The surface our binder covers is a stretch of beta strands and neighboring loops on a bacterial DUF1579 domain-containing protein. Every structure and every verdict on binding here comes from computation, with nothing measured at the bench.

Here is the target: MITLLFTTSLVQASQTPACNTEQHRAFDFWLGNWQVFKADGSLAGSNRISLAQNGCVLTEQYRTPGGFNGQSLNMFDSNRGLWHQTWVDNSGSLLLLEGNIVDNDMLLSGAITTAEGEVQQQRIRWTPNQDGSIRQHWQAQMADGNWVTLFDGLYKKVADHNKEGN

And here is the starting minibinder, 89 residues long: METDLEKLGKTMKRTFFRFMMTTDPKEKKALKAEMREVLKKNYGIDADDSDEVLKAKKAAHPDELEAGLRGLGRPVDVEAIFEIFFKED

A model of the two together, with the target as the first chain:
Amino acid sequence: MITLLFTTSLVQASQTPACNTEQHRAFDFWLGNWQVFKADGSLAGSNRISLAQNGCVLTEQYRTPGGFNGQSLNMFDSNRGLWHQTWVDNSGSLLLLEGNIVDNDMLLSGAITTAEGEVQQQRIRWTPNQDGSIRQHWQAQMADGNWVTLFDGLYKKVADHNKEGN
Amino acid sequence: METDLEKLGKTMKRTFFRFMMTTDPKEKKALKAEMREVLKKNYGIDADDSDEVLKAKKAAHPDELEAGLRGLGRPVDVEAIFEIFFKED
Repeated sequence: MITLLFTTSLVQASQTPACNTEQHRAFDFWLGNWQVFKADGSLAGSNRISLAQNGCVLTEQYRTPGGFNGQSLNMFDSNRGLWHQTWVDNSGSLLLLEGNIVDNDMLLSGAITTAEGEVQQQRIRWTPNQDGSIRQHWQAQMADGNWVTLFDGLYKKVADHNKEGN
Repeated sequence: METDLEKLGKTMKRTFFRFMMTTDPKEKKALKAEMREVLKKNYGIDADDSDEVLKAKKAAHPDELEAGLRGLGRPVDVEAIFEIFFKED
């Protein structure tokens, strides 16, 4: 009697995969360990993107040689039909972005509030390239409506020597 | 030690955001002068230097320049800041 109760409870808790639709996998091209290069070809940093929460969340861990680092959580909010990213970093920044796939790219946008209380629009586009690299293009909007590039980076996969040596 | 760099970063971010959000040409010009003065005072980077000298001076402070721009949301390419603030109107 007591043994049957414990076995049935354990099986029930782990079985149903939640976030397994095509929409939930739409950002999976970003998964992996990456070196991130600036437009001039120099190294900007490294980024690790991993699945968490049974595939419902993509986590990002970004680091630079200079000690800047940041994290994000990325999820498809099925109730609204939108992807959401929350970015936080070791400078105390918060960036909230939402959007969706457009022509095979992930396009997320949002706003930040400046110290003066002004609202600046921002957008980031992730483009998966056929060679397996990713372009990440981050822009901010000027008051005249023009967009200025703040970062235009190229993600290249890190060769996993540990996987090769297994 | 992080206090001085933190103050510099706040000044650079405020100047950058204000430049992006103002439509007043007089204020834009003043903000360009302010950013140029910050870069000259803290890194010796002078807007009147030749392109070759500017390149060498930027290469001497790559991590410090990037650290000064921390908190703009995500990592910024520092060259974008120089394109904005070192071009003539």

It meets the target mainly through its first helix and a loop preceding its fourth helix. We compare each design with the incumbent, the best so far, and keep replacements only when they beat it.

We begin with R14Y/G71I/L72F/R74Q. Honestly, this mutant looks like a big step backward in predicted binding. The model cannot place it with confidence. The binder's original Arg74 forms a salt bridge with the target's Glu60, hydrogen-bonds to Gln85 and lies against Trp87, Leu95, Ile124 and Trp138. Glutamine is shorter and uncharged, making it a suspect, though the other replacements may share the blame.

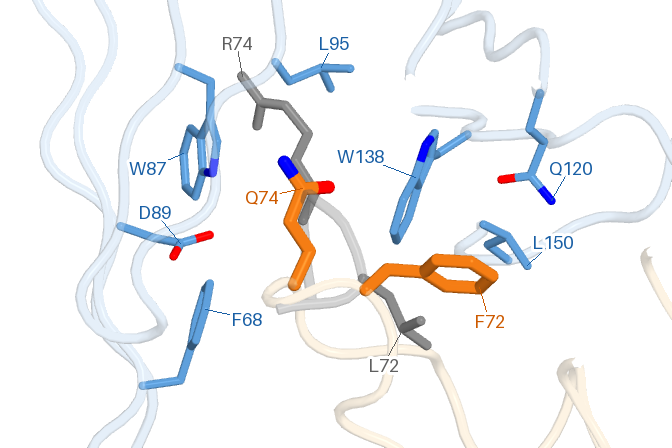
R74Q and L72F near the target's Trp87, Leu95 and Trp138, with old side chains gray, new ones orange and target residues blue. In every panel, a dashed line is a polar contact in that particular model; the description keeps to bonds found in a majority of the models.

Modeling suggests that, upon E66K, the binder keeps about the same affinity. Neither side chain makes lasting contact with the target from this spot in the third helix. The binder's Asp77 picks up a salt bridge to the target's Lys38, without evident benefit, and the incumbent stays.

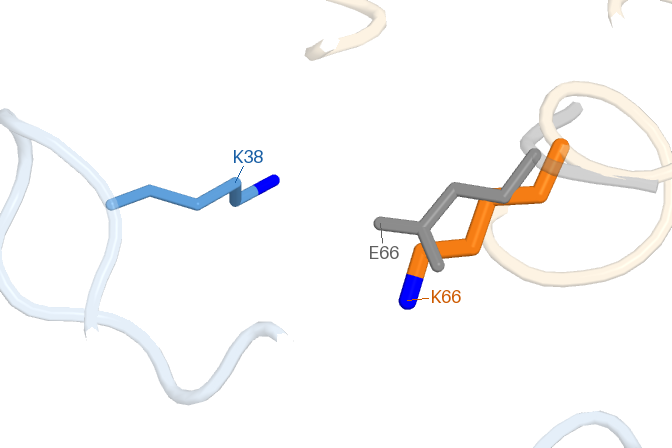
E66K, shown with the target's Lys38.

The way I see it, R14K/R74E is a heavy loss for predicted binding. No reliable complex emerges. The binder's Arg14 only grazes the target's Glu116, and lysine preserves its charge. I suspect position 74, where glutamate would put a negative charge beside the target's negative Glu60.

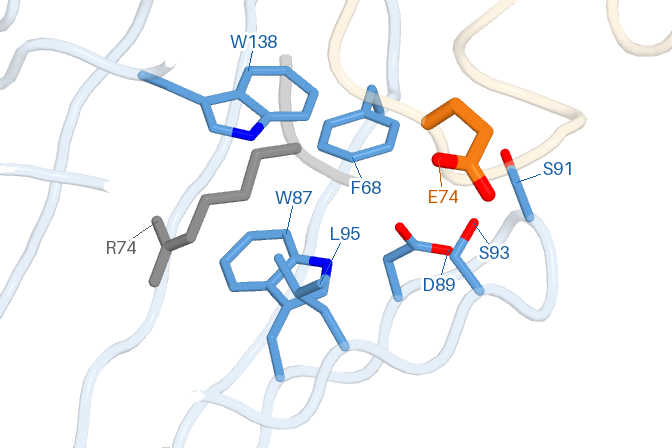
R74E laid onto the earlier design's pose, near the target's Trp87, Asp89 and Trp138.

Next, the F16M/F17W/M21F/G71H mutant looks like a step backward in the predictions. Its placement is uncertain. In the incumbent, Phe16 touches the target's Leu150, Phe17 rests on Ile112, Thr114 and Gln120, and Met21 meets Glu118 and Gln120. Larger rings might crowd this face, but we cannot separate that from the other replacements.

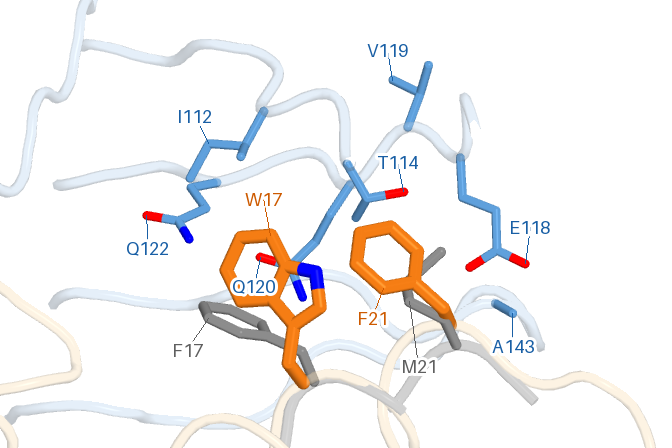
M21F and F17W beside the target's Ile112, Thr114, Glu118 and Gln120.

Upon M21A, modeling suggests, the binder gains affinity. Alanine still touches the target's Glu118 but gives up Gln120, and the binder's Ile84 loses the target's Val148. Lost contacts hardly explain a gain. Perhaps a small, helix-friendly residue sits more comfortably than a long, greasy one against these polar neighbors. This becomes the incumbent.

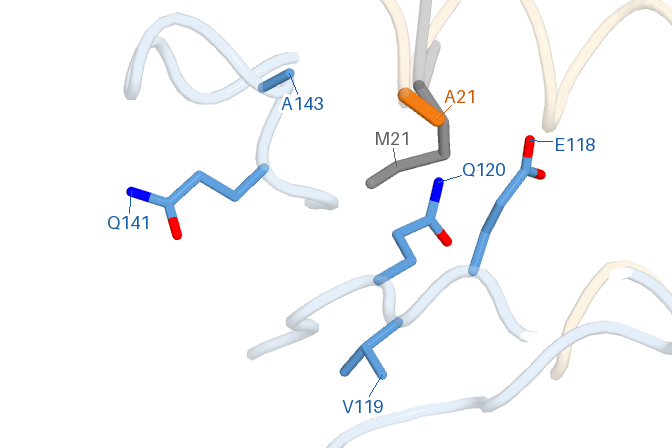
M21A next to the target's Glu118 and Gln120.

As I read the prediction, A80L is a gain for binding. In the fourth helix, alanine touches the target's Leu150, whereas leucine reaches Thr149 and Phe151. The binder's Ile84 also recovers the target's Val148, although its Val76 lets go of Leu150. The larger nonpolar side chain probably covers this strand better. We keep it alongside M21A.

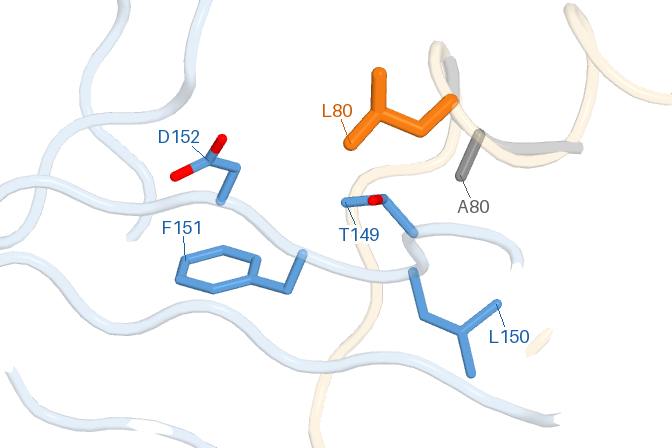
A80L along the target's Thr149, Leu150 and Phe151.

Frankly, the M20W/L72V/G73E/D77V mutant looks like a major setback for modeled binding. It finds no dependable pose. The incumbent's Met20 nestles among the target's Ala140, Met142 and Val148, where tryptophan may be too bulky. Its residues 72, 73 and 77 make backbone hydrogen bonds to the target's Gln122, Trp87 and Leu150, respectively, so a reshaped loop could be equally responsible.

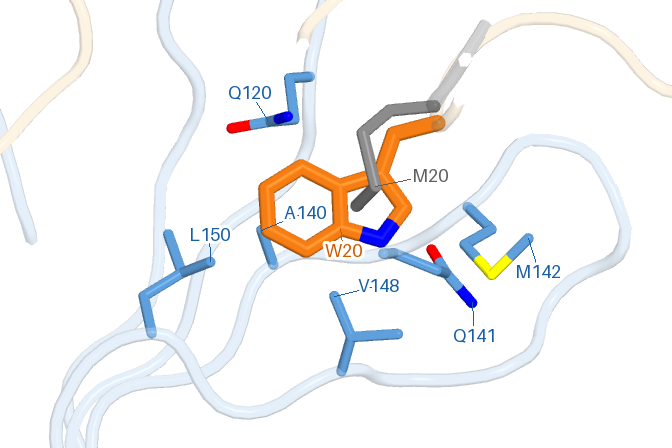
M20W laid onto the earlier design's pose, among the target's Ala140, Met142 and Val148.

Modeling suggests that F19Q costs the binder a great deal of affinity. That is striking, because Phe19 merely brushes the target's Met142. Glutamine loses that touch, and the binder's Met20 slips off the target's Val148, while new contacts elsewhere, with the target's Ser91 and Leu150, fail to compensate. My inference is that the ring helps hold the first helix in position.

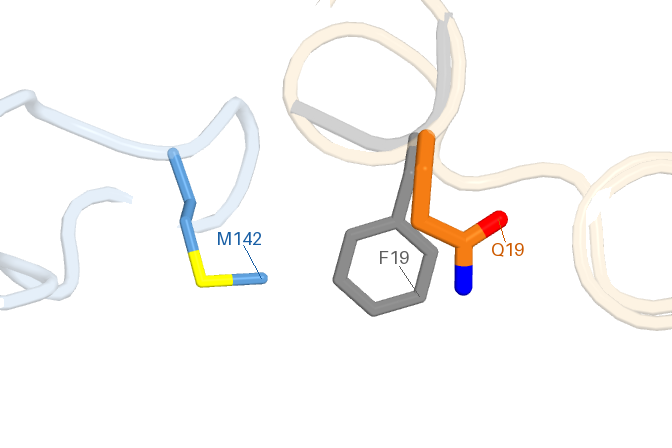
F19Q beside the target's Met142.

To my eye, F16L/A21M/E52D/D89N is a loss for predicted binding. The binder's Leu16 no longer holds the target's Leu150, and its Met20 loses Ala140. The restored Met21 regains the target's Gln120, but we have already seen alanine preferred there. Binder positions 52 and 89 stay off the interface, so I suspect the first-helix replacements, without being able to choose between them.

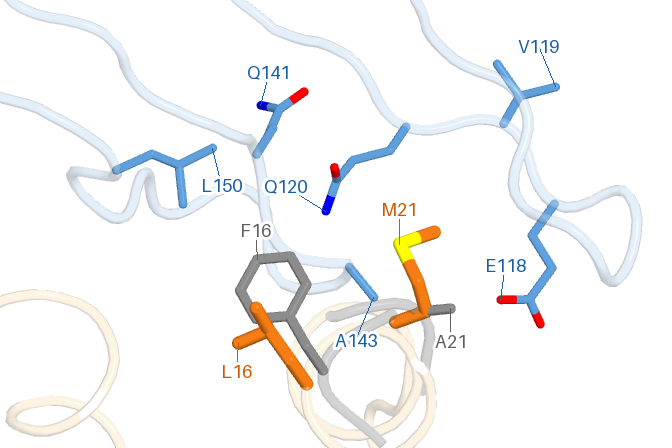
A21M and F16L with the target's Glu118, Gln120 and Leu150.

The M20Q mutant, honestly, looks like a long step backward in computed affinity. Glutamine keeps the backbone hydrogen bond to the target's Ala143 and the contact with Met142. It even meets Gln120 and hydrogen-bonds to the backbone of Gln141. But it abandons Ala140 and Val148, and the new polar contacts apparently cannot repay the loss of that hydrophobic fit.

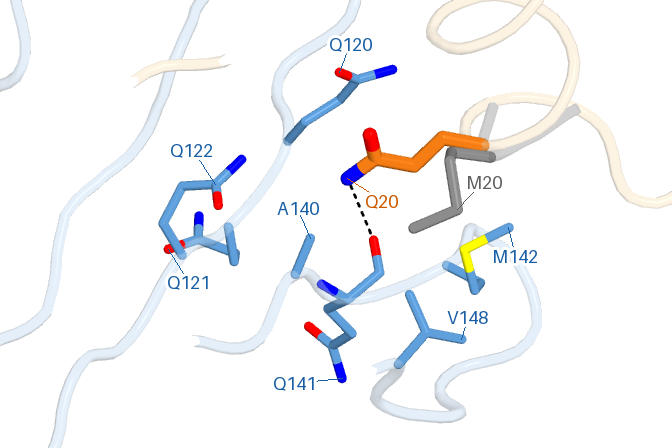
M20Q among the target's Gln120, Ala140, Gln141, Met142 and Val148.

With L72M/R74Y/P75R/D77R, modeling suggests a steep fall in affinity. The complex cannot be confidently predicted. Tyrosine cannot reproduce Arg74's salt bridge, and arginine displaces the compact Pro75 that lies against the target's Tyr62, Phe68 and Trp87. Another arginine puts positive charge where Asp77 meets the target's Lys38. Any of these could hurt.

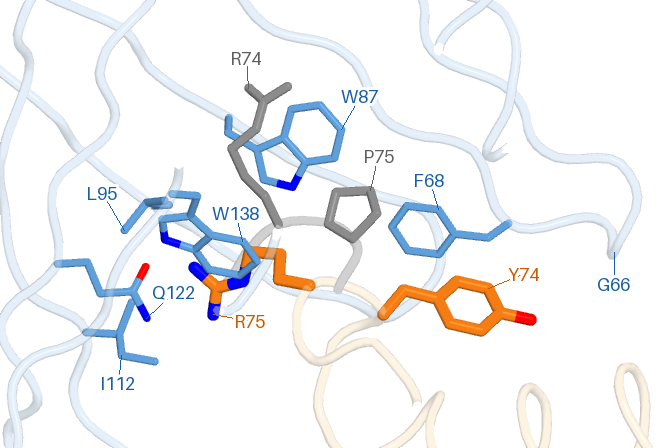
R74Y and P75R laid onto the earlier design's pose, near the target's Phe68, Trp87 and Trp138.

The way I see it, I81M is a large loss for modeled binding. Isoleucine in the fourth helix sits against the target's Leu150; methionine only skims it, while the binder's Leu80 now makes contact there. So modest a rearrangement does not account for the size of the drop. Possibly the helix sits better with a beta-branched side chain here.

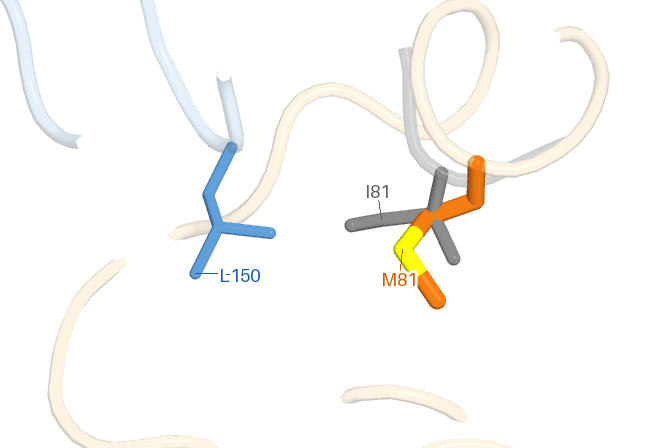
I81M beside the target's Leu150.

Now F17Y/I81L, which looks like a severe setback in predicted binding. Tyr17 keeps the target's Thr114 and Gln120 and adds Ile112, while Leu81 has only a faint hold on Leu150. In the binder's loop, Gly73 loses its backbone hydrogen bond to the target's Trp87, and Gly71 gains one to Ser91. The previous design casts suspicion on position 81, but the added hydroxyl is not cleared.

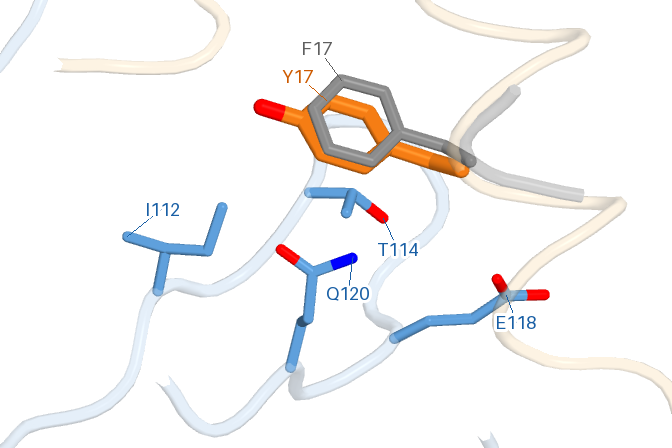
F17Y against the target's Ile112, Thr114 and Gln120.

Modeling suggests that, upon F16Y/P62Q, the binder gains affinity. Tyr16 keeps the ring against the target's Leu150 and now also leans on Gln120 and hydrogen-bonds to it. Gln62, in the third helix, just brushes the target's Lys38. Adding a polar bond while preserving nonpolar contact is an appealing explanation, though removing a helical proline could help too. Both replacements join the incumbent.

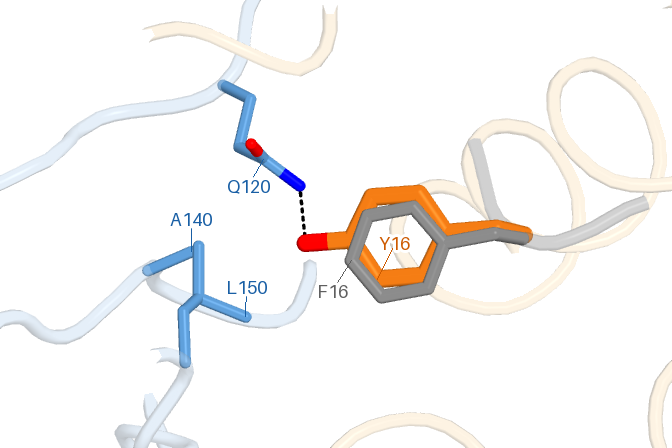
F16Y with the target's Gln120, Ala140 and Leu150.

For predicted binding, I count K28D/Q62E/G73R/P75M as a heavy loss. The model settles on no trustworthy arrangement. The binder's Lys28 and Gln62 have only glancing contacts to lose, but Gly73 bonds to the target's Trp87 and Pro75 fits against its aromatic patch. Glycine allows unusual backbone angles and proline restricts them, so replacing both may undo the loop's shape.

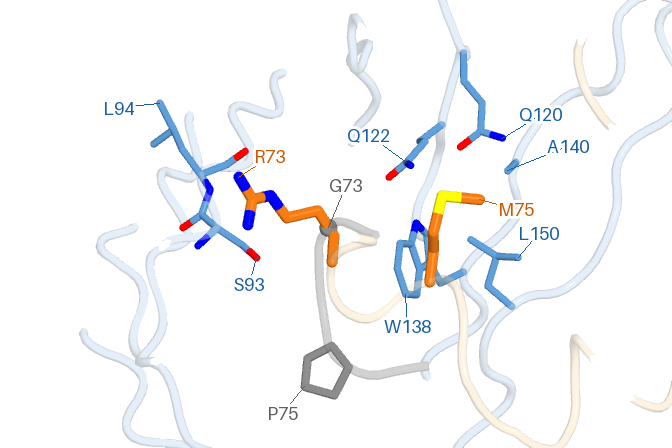
P75M and G73R laid onto the earlier design's pose, near the target's Ser93, Gln122 and Trp138.

Honestly, the M20I mutant looks like a step backward in the model. Isoleucine keeps the target's Met142 and the backbone bond to Ala143, but, like glutamine, trades Ala140 and Val148 for Gln120. The binder's Leu80 also loses the target's Thr149. Being hydrophobic seems insufficient here; methionine's slender, flexible reach probably matters too.

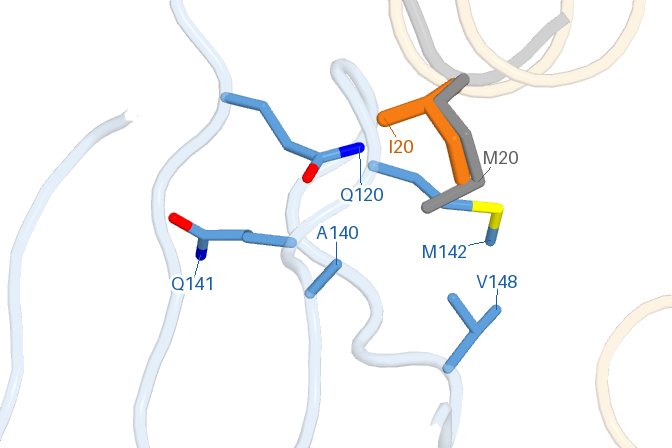
M20I among the target's Gln120, Ala140, Met142 and Val148.

Upon L5F/R70W/I81V/I84L, the binder is predicted to gain affinity. Trp70 keeps arginine's contacts with the target's Phe68 and Ser91 and adds Gly67, plausibly because its broad ring covers that patch well. Leu84 still meets the target's Val148, Phe5 stays off the interface, and the binder's Leu72 loses its backbone bond to the target's Gln122. Val81 only grazes the target's Leu150, so a close contact there is apparently dispensable; unlike methionine and leucine, valine keeps isoleucine's beta branch. No single replacement can claim the credit, and we keep them all.

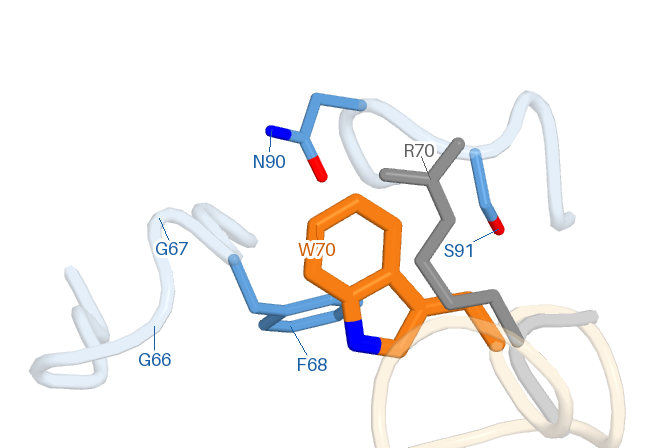
R70W beside the target's Gly67, Phe68 and Ser91.

That gives us the best design overall, with a confidently modeled interface and predicted binding far better than at the start. It carries L5F/F16Y/M21A/P62Q/R70W/A80L/I81V/I84L and reads: METDFEKLGKTMKRTYFRFMATTDPKEKKALKAEMREVLKKNYGIDADDSDEVLKAKKAAHQDELEAGLWGLGRPVDVELVFELFFKED

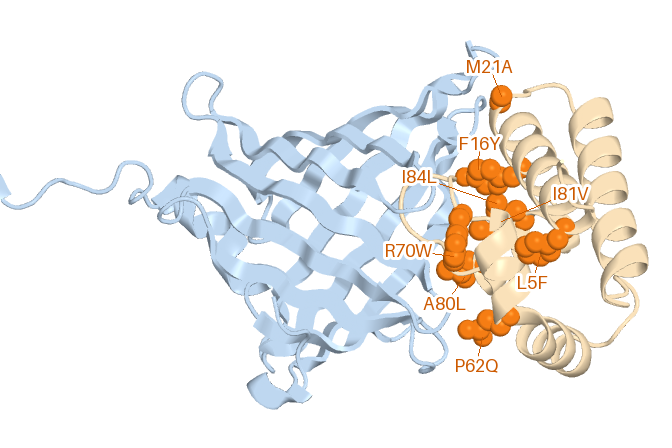
The final complex, with the target pale blue, the binder pale orange and side chains that differ from the start as orange spheres.

So what does this target want? On the binder's first helix, the predictions favor methionine at 20, reaching the target's Ala140, Met142 and Val148, with phenylalanine at 19 and small alanine at 21. They favor aromatic rings at 16 and 17, with Tyr16 bridging the target's Leu150 and Gln120, although that tyrosine is never tested alone.

In the loop, they favor keeping Gly73, Arg74, Pro75 and Asp77, with arginine pairing with the target's Glu60 and proline lying on its aromatic rings. Tryptophan at 70 fits beside the target's Phe68. All this loop evidence comes from combined replacements. On the fourth helix, they favor leucine at 80, isoleucine or valine at 81, and an aliphatic side chain at 84 against the target's Val148.

They argue against glutamine at 19 or 20, isoleucine at 20, methionine at 81 and wholesale rewriting of the loop. And they caution against judging by contacts alone, since a new hydrogen bond can accompany a predicted loss, and a side chain that hardly meets the target can still matter greatly.